# A minibinder against a bacterial DUF4399 domain-containing protein

## The target surface

The binder covered a patch of β-strands and adjoining loops on a bacterial DUF4399 domain-containing protein. This surface combined exposed strand backbone with aromatic, aliphatic and polar side chains.

Target sequence: MNLTSNIMAQPSAKEVRGAAPVVPVKNEPLPKLFVYPPLAGPLKLGQVVIQYRADNVHFVPVYGVGALDVSPRVGHVHVTVDNAAWHWADASGEPIILNGFLPGKHTVLIELADPTHKIIDSKEVSFIIPDVKKG

Starting binder sequence: MKRKRKRPYVRPKQKEGYVVFNVYDKDDEFLFAILGPKRKSKRVRIQFPFPDGSIAIAKIDENYGELVVLEEE

Co-folded model of the target and the binder:
Amino acid sequence: MNLTSNIMAQPSAKEVRGAAPVVPVKNEPLPKLFVYPPLAGPLKLGQVVIQYRADNVHFVPVYGVGALDVSPRVGHVHVTVDNAAWHWADASGEPIILNGFLPGKHTVLIELADPTHKIIDSKEVSFIIPDVKKG
Amino acid sequence: MKRKRKRPYVRPKQKEGYVVFNVYDKDDEFLFAILGPKRKSKRVRIQFPFPDGSIAIAKIDENYGELVVLEEE
């Protein structure tokens, strides 16, 4: 896809001319990520269900610098398990559901990202996967 | 005796009402599974950017209930 000079030239620096609207664009609220502790019921069975939401960001699978100026803002999350050097991107807004962990402590880092994968906010949750056959 | 893989990989599996993405390391050891609902899979595009710079892409085609995985760009 062709990246236009508009995108590369930092549009906010160039908005100063022209017939300005009567009312300036209001201060947009800061994006905020909220991540909830894993649901206790499923966790007792070794299943991890993590609900999350974001204020001022719509979850849509749209990427690239051309999506940075979309209003309302769009984005996705990055999910990292146990501090791995890799992650996945999820733009669904649906709860993150993970299964099959070994018993013990695990962590999940959830990062709110803009369409260029720049991190806006982040939250980490820790949990204990029970050994359901505890002697 | 072990296979040589360059990177972690994902094996998608269709289930009733959901999709499972089984994640394995380069030594074929299972790490965990990611579960996603079939009905909203059109909005899910899971990208696995691995440390070696490769990306695995997994998505669900709700019309056929199939998982399409792109191994490399």

In the 73-residue starting design, strand 3 formed backbone hydrogen bonds from Ala33 and Leu35 to target Asn99 and Ile97, respectively. Binder Phe32 and Ile34 rested against a hydrophobic cluster that included target Trp88 and Leu98, while strand 4 lay along target Trp86 to Ala89.

All structures were predicted, and each outcome came from comparing computed interfaces, not from measurement. Every mutant was made from and compared with the baseline, the best design up to that point.

## Strands 3 and 4 of the binder

Pro49Glu was predicted to benefit binding. On strand 4, proline had only packed against target His87, whereas glutamate kept that contact and added hydrogen bonding, including a backbone-to-backbone bond. Proline has no amide hydrogen to donate, so its replacement probably allowed the strands to pair more fully. This mutant became the baseline.

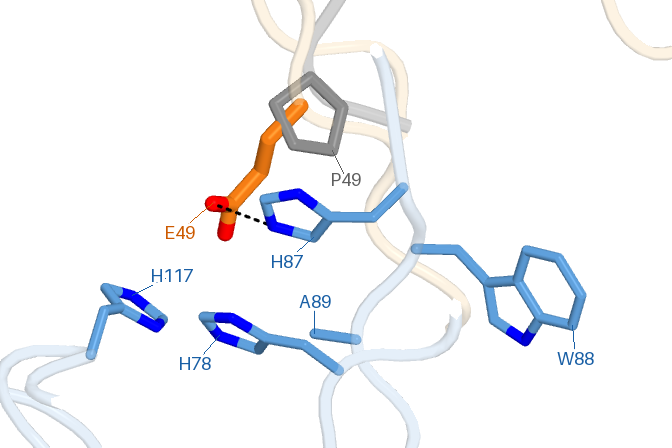
Pro49Glu near target His87, Trp88 and Ala89, with the old side chain in gray, the new one in orange and target residues in blue. Throughout, dashed lines are the polar contacts of just the one model drawn; the description keeps to bonds found in a majority of the models.

Glu49Ala/Phe50Val greatly reduced predicted target engagement relative to the baseline. In the baseline, these strand 4 positions supplied hydrogen bonds to target His87 and packing against target Trp86. The mutant could not be placed reliably on the target, so its contacts were unknown and neither truncation could be singled out. It was discarded.

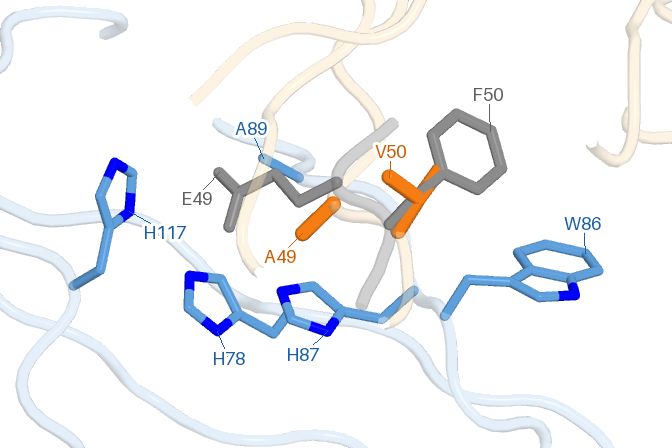
Glu49Ala/Phe50Val beside target Trp86, His87 and Ala89.

The computed effect of Ala33Val on binding was negative, and alanine was retained. Valine preserved the strand 3 backbone bond to target Asn99 and added packing against that residue. The contacts did not explain the decline, although a β-branched side chain may have fitted poorly beside the polar asparagine.

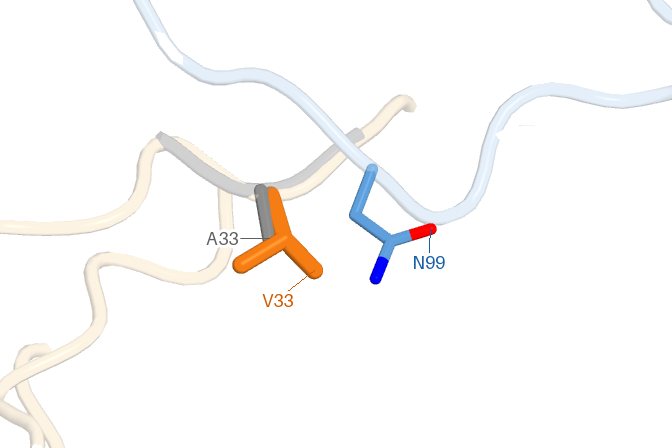
Ala33Val next to target Asn99.

For predicted binding, Phe32Leu/Leu35Tyr was inconsequential. On strand 3, Leu32 still reached target Val81, Leu98 and Phe101 but no longer met Trp86 or Trp88. Tyr35 kept the backbone bond and packing with target Ile97, and binder Ala33 gained packing against target Asn99. A smaller hydrophobic residue therefore seemed tolerable at position 32, at least alongside Tyr35. The baseline was unchanged.

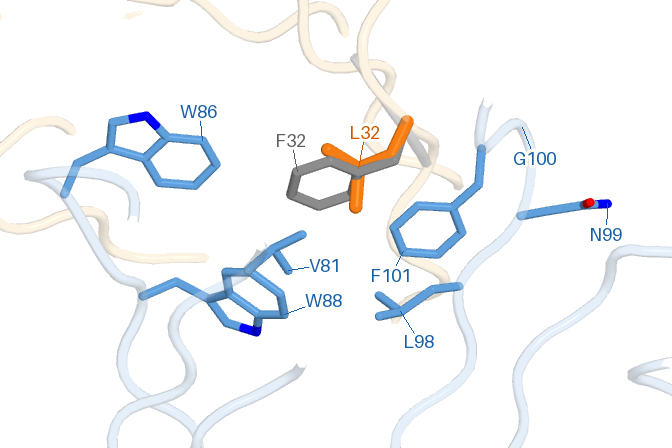
Phe32Leu among target Val81, Trp86, Trp88, Leu98 and Phe101.

With Phe48Trp/Glu49Lys, modelled engagement fell below the baseline. The larger ring at position 48 touched target Trp86 but lost Trp88, and Lys49 lay against target His87 without the hydrogen bonds that glutamate had made. Either mutation could have loosened the fit of strand 4, and neither was kept.

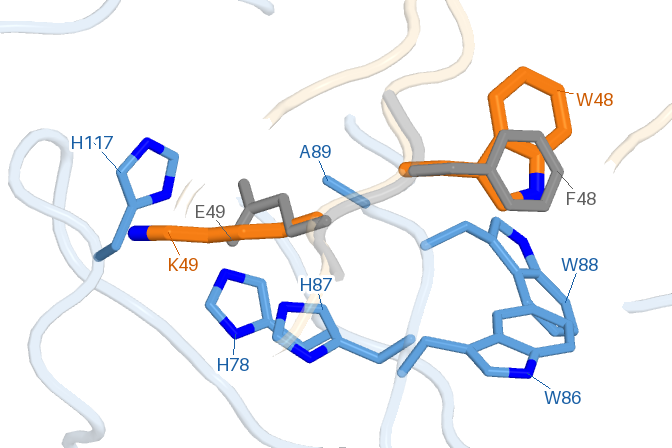
Phe48Trp/Glu49Lys along target Trp86, His87 and Trp88.

## The binder strands and their flanking loops

Gly36Lys/Arg39Glu had a positive effect on predicted binding. Gly36, on strand 3, had made no stable target contact, whereas lysine reached target Asp90 and formed a salt bridge. Loop position 39 had no persistent contact with either side chain. The new charge pair was the likelier explanation, although this mutant did not separate the mutations. Both entered the baseline.

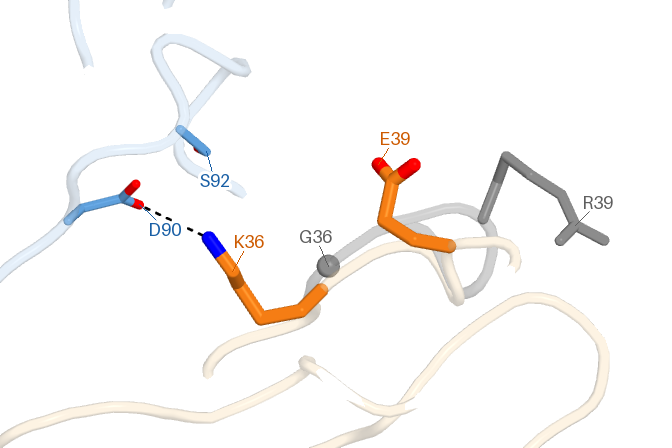
Gly36Lys/Arg39Glu with target Asp90 and Ser92.

Val44Ile/Gln47Glu was beneficial for modelled binding and was carried forward. Neither strand 4 position changed its own contacts: residue 44 still had no lasting partner, and residue 47 kept its backbone bond to target Ala89. Elsewhere, binder Pro37 gained packing against target Ile97, and binder Pro51 met target Trp86 as Phe48 lost it. The benefit may have come from a small adjustment of the whole interface.

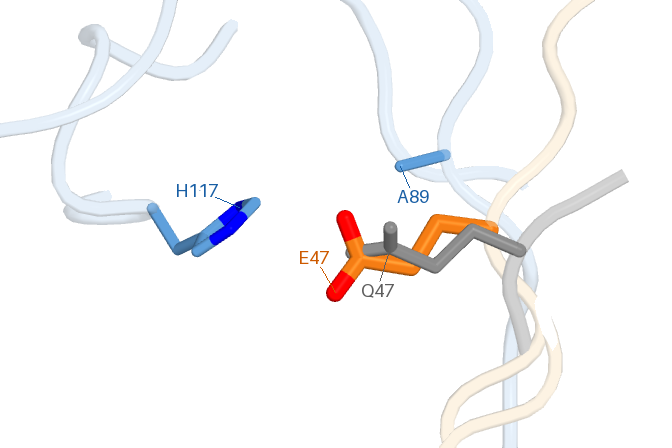
Gln47Glu near target Ala89 and His117.

Phe30Ile/Ser41Asn left predicted engagement comparable to the baseline. These loop mutations removed the packing of Phe30 against target Gly100 and the hydrogen bond from Ser41 to target Glu94. Binder Lys42 gained a salt bridge with Glu94, while binder Glu39 brought a like charge close to it. Gains and losses may have cancelled, and the mutant was not adopted.

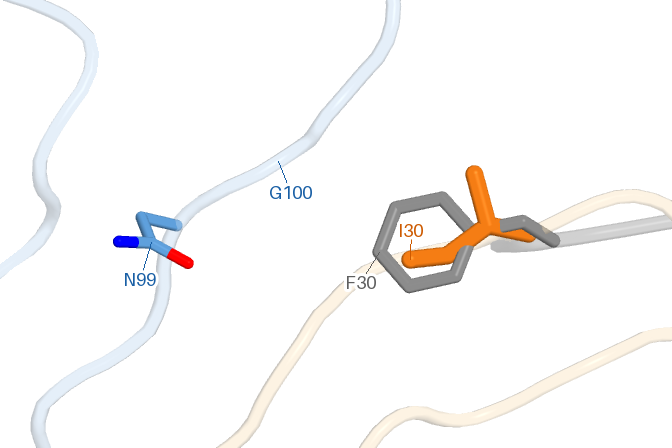
Phe30Ile beside target Asn99 and Gly100.

The effect of Phe32Ser/Lys36Asn on computed binding was strongly negative, and the mutant was dropped. No dependable bound arrangement emerged. In the baseline, Phe32 sat in the target's hydrophobic cluster, while Lys36 formed salt bridges with target Asp90 and Glu94 and a hydrogen bond to Ser92. A small polar serine would be expected to leave the cluster uncovered, and neutral asparagine cannot form salt bridges.

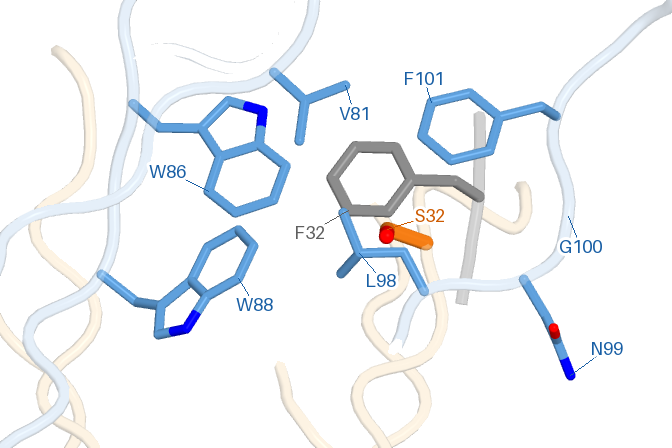
Phe32Ser among target Val81, Trp86, Trp88, Leu98 and Phe101.

Val23Glu/Ser41Ala was predicted to be very harmful to binding, and its placement on the target was also uncertain. Val23, on strand 2, had rested against target Trp86, and Ser41 had hydrogen-bonded to target Glu94. Because the Ser41 bond had been lost without net cost in Phe30Ile/Ser41Asn, a carboxylate in a nonpolar contact was the more plausible cause. The baseline stood.

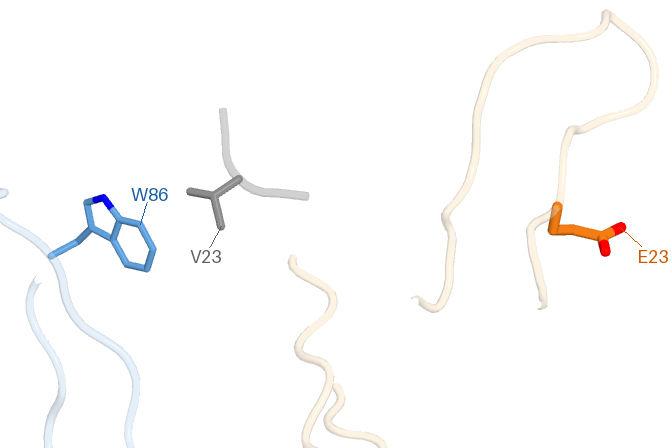
Val23Glu beside target Trp86, with the mutant superimposed on the earlier design's pose.

Modelled engagement for Leu31Glu/Arg43Ile/Glu49Ser was similar to the baseline, which was retained. Position 31 on strand 3 only grazed target Gly100 and Phe101 before and after, and loop position 43 acquired marginal contact with target Pro61 and Ser92. Ser49 kept the backbone bond and packing with target His87 but lost glutamate's additional hydrogen bond. This suggested that backbone pairing mattered more there than the carboxylate.

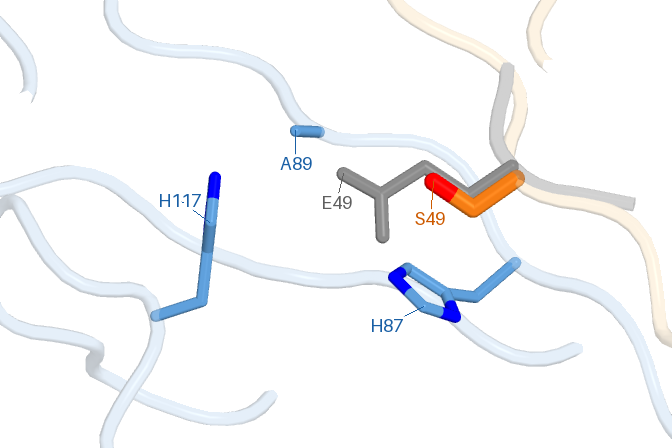
Glu49Ser near target His87, Ala89 and His117.

Phe30Val/Ala33Met/Lys36His had a negative effect on predicted binding and was set aside. Val30 lost contact with target Gly100, and Met33 added packing against target Asn99 while keeping the backbone bond. His36, shorter than lysine and usually uncharged, lost the salt bridges and only brushed target Ser92. Binder Lys40 gained packing against target Glu94. Any of the mutations could have contributed to the decline.

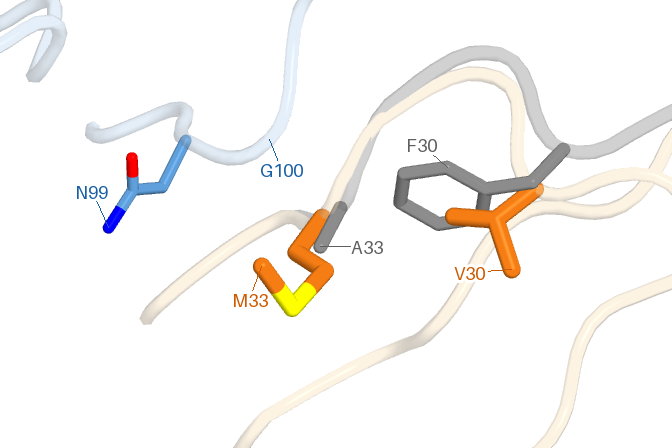
Phe30Val/Ala33Met next to target Asn99 and Gly100.

Lys36Asn alone was harmful to computed binding, so lysine stayed. Asparagine retained none of the interactions with target Asp90, Ser92 and Glu94, and binder Pro51 lost target Trp86. Binder Lys40 took up a salt bridge with Asp90 and packed against Ser92, and Leu35 gained contact with target Asn99, but these did not compensate. This single mutation supported the value of a long, positive side chain at position 36 itself.

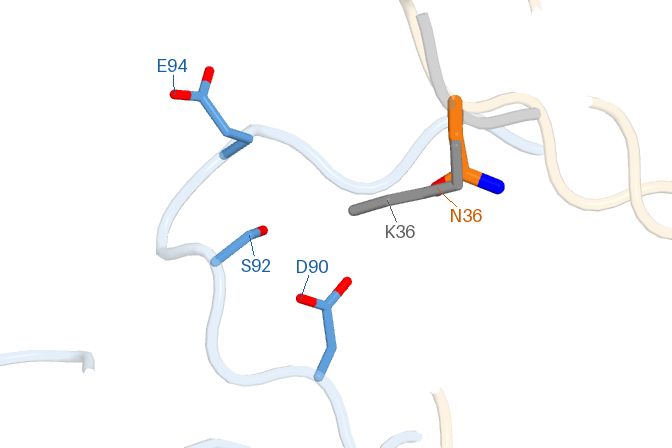
Lys36Asn facing target Asp90, Ser92 and Glu94.

## Around the target tryptophans and Glu94

Val23Leu/Ala33Ser/Glu39Arg improved predicted engagement relative to the baseline. Leu23 maintained hydrophobic contact with target Trp86, and the small Ser33 kept the backbone bond to target Asn99. Arginine, the starting residue at loop position 39, now packed against target Glu94 and formed a salt bridge with it. Binder Lys42 also paired with Glu94. Better charge complementarity was a plausible explanation, though no mutation was isolated. All three were carried forward.

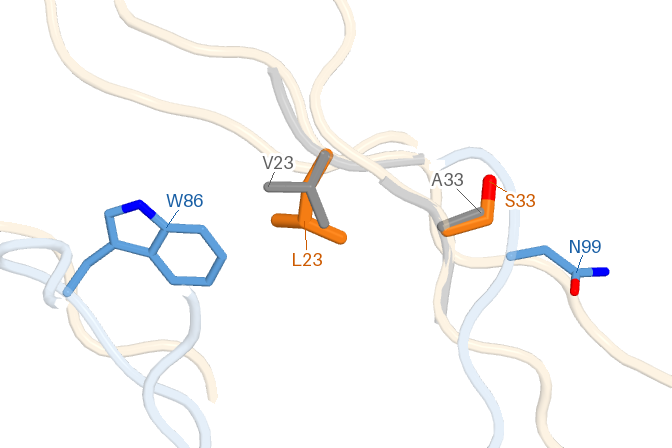
Val23Leu/Ala33Ser with target Trp86 and Asn99.

The modelled effect of Pro8Val/Phe48Leu on binding was strongly negative. Val8 touched target Trp86, as the loop proline had, but position 48 exchanged its contact with target Trp88 for Trp86. Binder Glu49 gained a hydrogen bond to target His87, while Lys36, Pro37 and Lys42 lost their respective contacts with target Ser92, Ile97 and Glu94. The disturbance thus appeared to spread beyond the mutated sites, and the mutant was rejected.

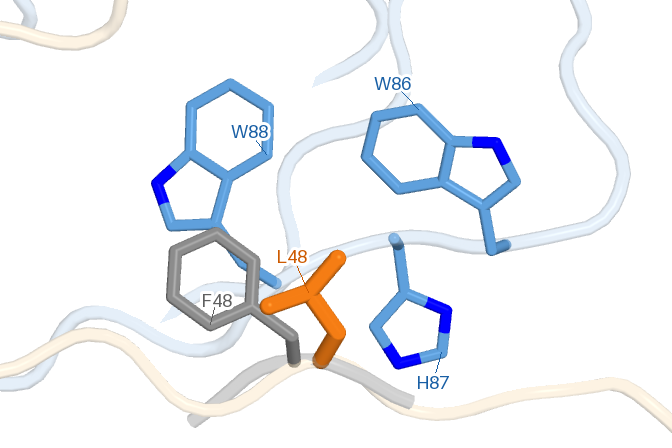
Phe48Leu beside target Trp86, His87 and Trp88.

For predicted binding, Leu23Phe/Glu49Arg was harmful. Phe23 still met target Trp86, and Arg49 kept the backbone bond and packing with target His87 while adding a hydrogen bond to target His117. Binder Lys42 lost its salt bridge with target Glu94. Extra bulk at position 23 or positive charge at 49 may have been unfavorable, but the contacts did not settle this. Neither mutation was retained.

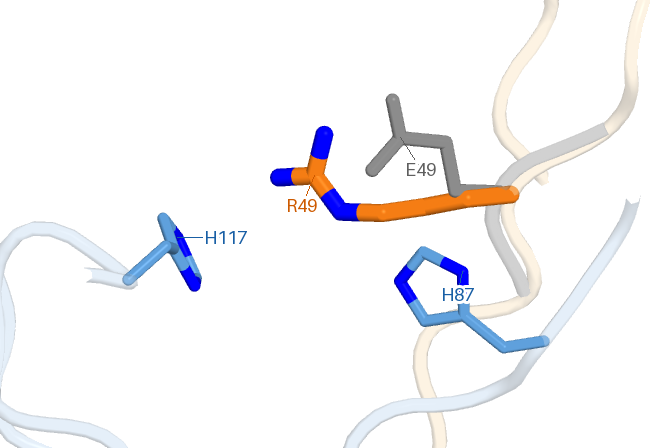
Glu49Arg near target His87 and His117.

Phe50Ala/Pro51Gly reduced computed engagement, leaving the baseline in place. At the end of strand 4, the truncations removed most of these residues' packing against target Ala85 and Trp86, although Gly51 formed a backbone bond with Ala85. Binder Phe48 gained target Trp86 and Glu49 gained a hydrogen bond to target His87, but contacts with target Ser92, Ile97 and Glu94 were lost. Reduced nonpolar coverage and greater flexibility probably outweighed the new bonds.

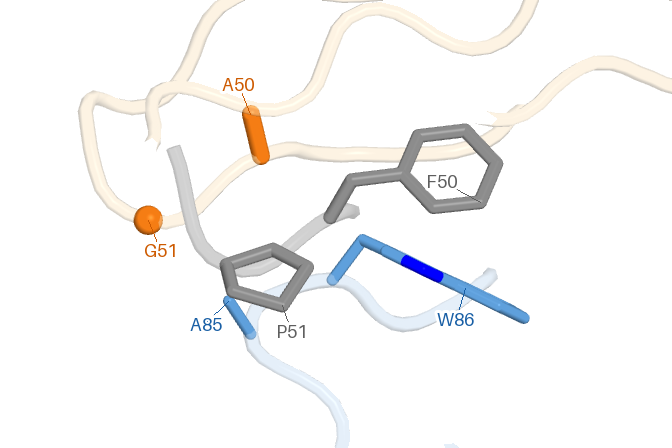
Phe50Ala/Pro51Gly beside target Ala85 and Trp86, with the old binder superimposed on the new pose.

Leu31Phe/Arg39Glu affected predicted binding negatively and was not kept. Phe31 turned a marginal contact into packing against target Val81, Asp82 and Trp86. However, Glu39 lost arginine's packing and salt bridge with target Glu94, binder Lys42 also released Glu94, and Lys36 lost its bond to target Ser92. The charge reversal was the likelier cause, in which case its earlier appearance in an improved mutant may have owed that result to Gly36Lys.

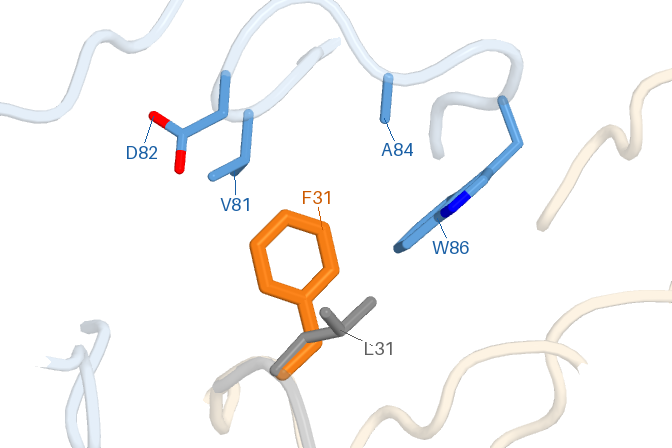
Leu31Phe among target Val81, Asp82, Ala84 and Trp86.

Phe48Leu alone was predicted to harm binding, and phenylalanine was retained. Leucine again contacted target Trp86 instead of Trp88. Binder Glu49 gained a hydrogen bond to target His87, while Lys36 and Pro51 lost target Ser92 and Trp86, respectively. Since tryptophan had also lost Trp88, phenylalanine's shape seemed to matter beyond its hydrophobicity. The decline was smaller than for Pro8Val/Phe48Leu, implying that Pro8Val had added to that loss.

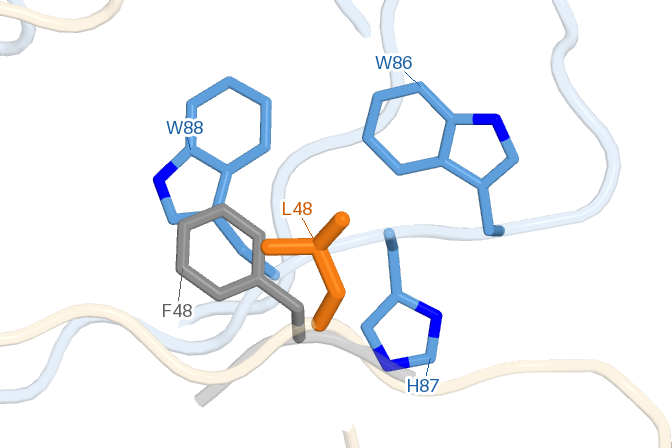
Phe48Leu as a single mutation, with target Trp86, His87 and Trp88.

## The interface as a whole

The best design carried Val23Leu/Ala33Ser/Gly36Lys/Val44Ile/Gln47Glu/Pro49Glu, with position 39 returned to arginine. Its predicted binding was far better than that of the starting design, and its interface was modelled with confidence.

Final binder sequence: MKRKRKRPYVRPKQKEGYVVFNLYDKDDEFLFSILKPKRKSKRIRIEFEFPDGSIAIAKIDENYGELVVLEEE

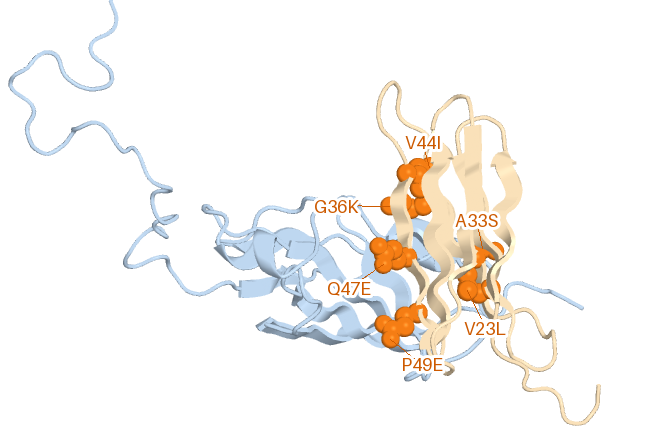
The final complex, with the target in pale blue, the binder in pale orange and side chains that differ from the start as orange spheres.

The predictions favored a binder that paired its backbone with the target's strands, joining positions 33 and 35 to target Asn99 and Ile97, and positions 47 and 49 to target Ala89 and His87. Position 33 suited a small residue such as alanine or serine. Position 49 suited glutamate and appeared to tolerate serine, whereas designs with proline, alanine, lysine or arginine fared worse, the last three alongside other mutations.

Around target Trp86 and Trp88, the predictions favored hydrophobic coverage: Phe48 against Trp88, phenylalanine or possibly leucine at 32, an aliphatic residue at 23, and Pro8, Phe50 and Pro51 around Trp86. Binder Ile34 and Ile46 also covered Trp88 but were never varied. Opposite target Asp90 and Glu94, positive side chains were preferred, most clearly Lys36, with apparent support from Arg39 and Lys42.

The changes to avoid, according to the predictions, were polar residues at 23 or 32, added bulk at 33, replacement of Phe48, truncation of 50 and 51 together, and loss of positive charge at 36 or 39. Among these, single mutants supported the advice at 33, 36 and 48, while the rest was inferred from combined mutations.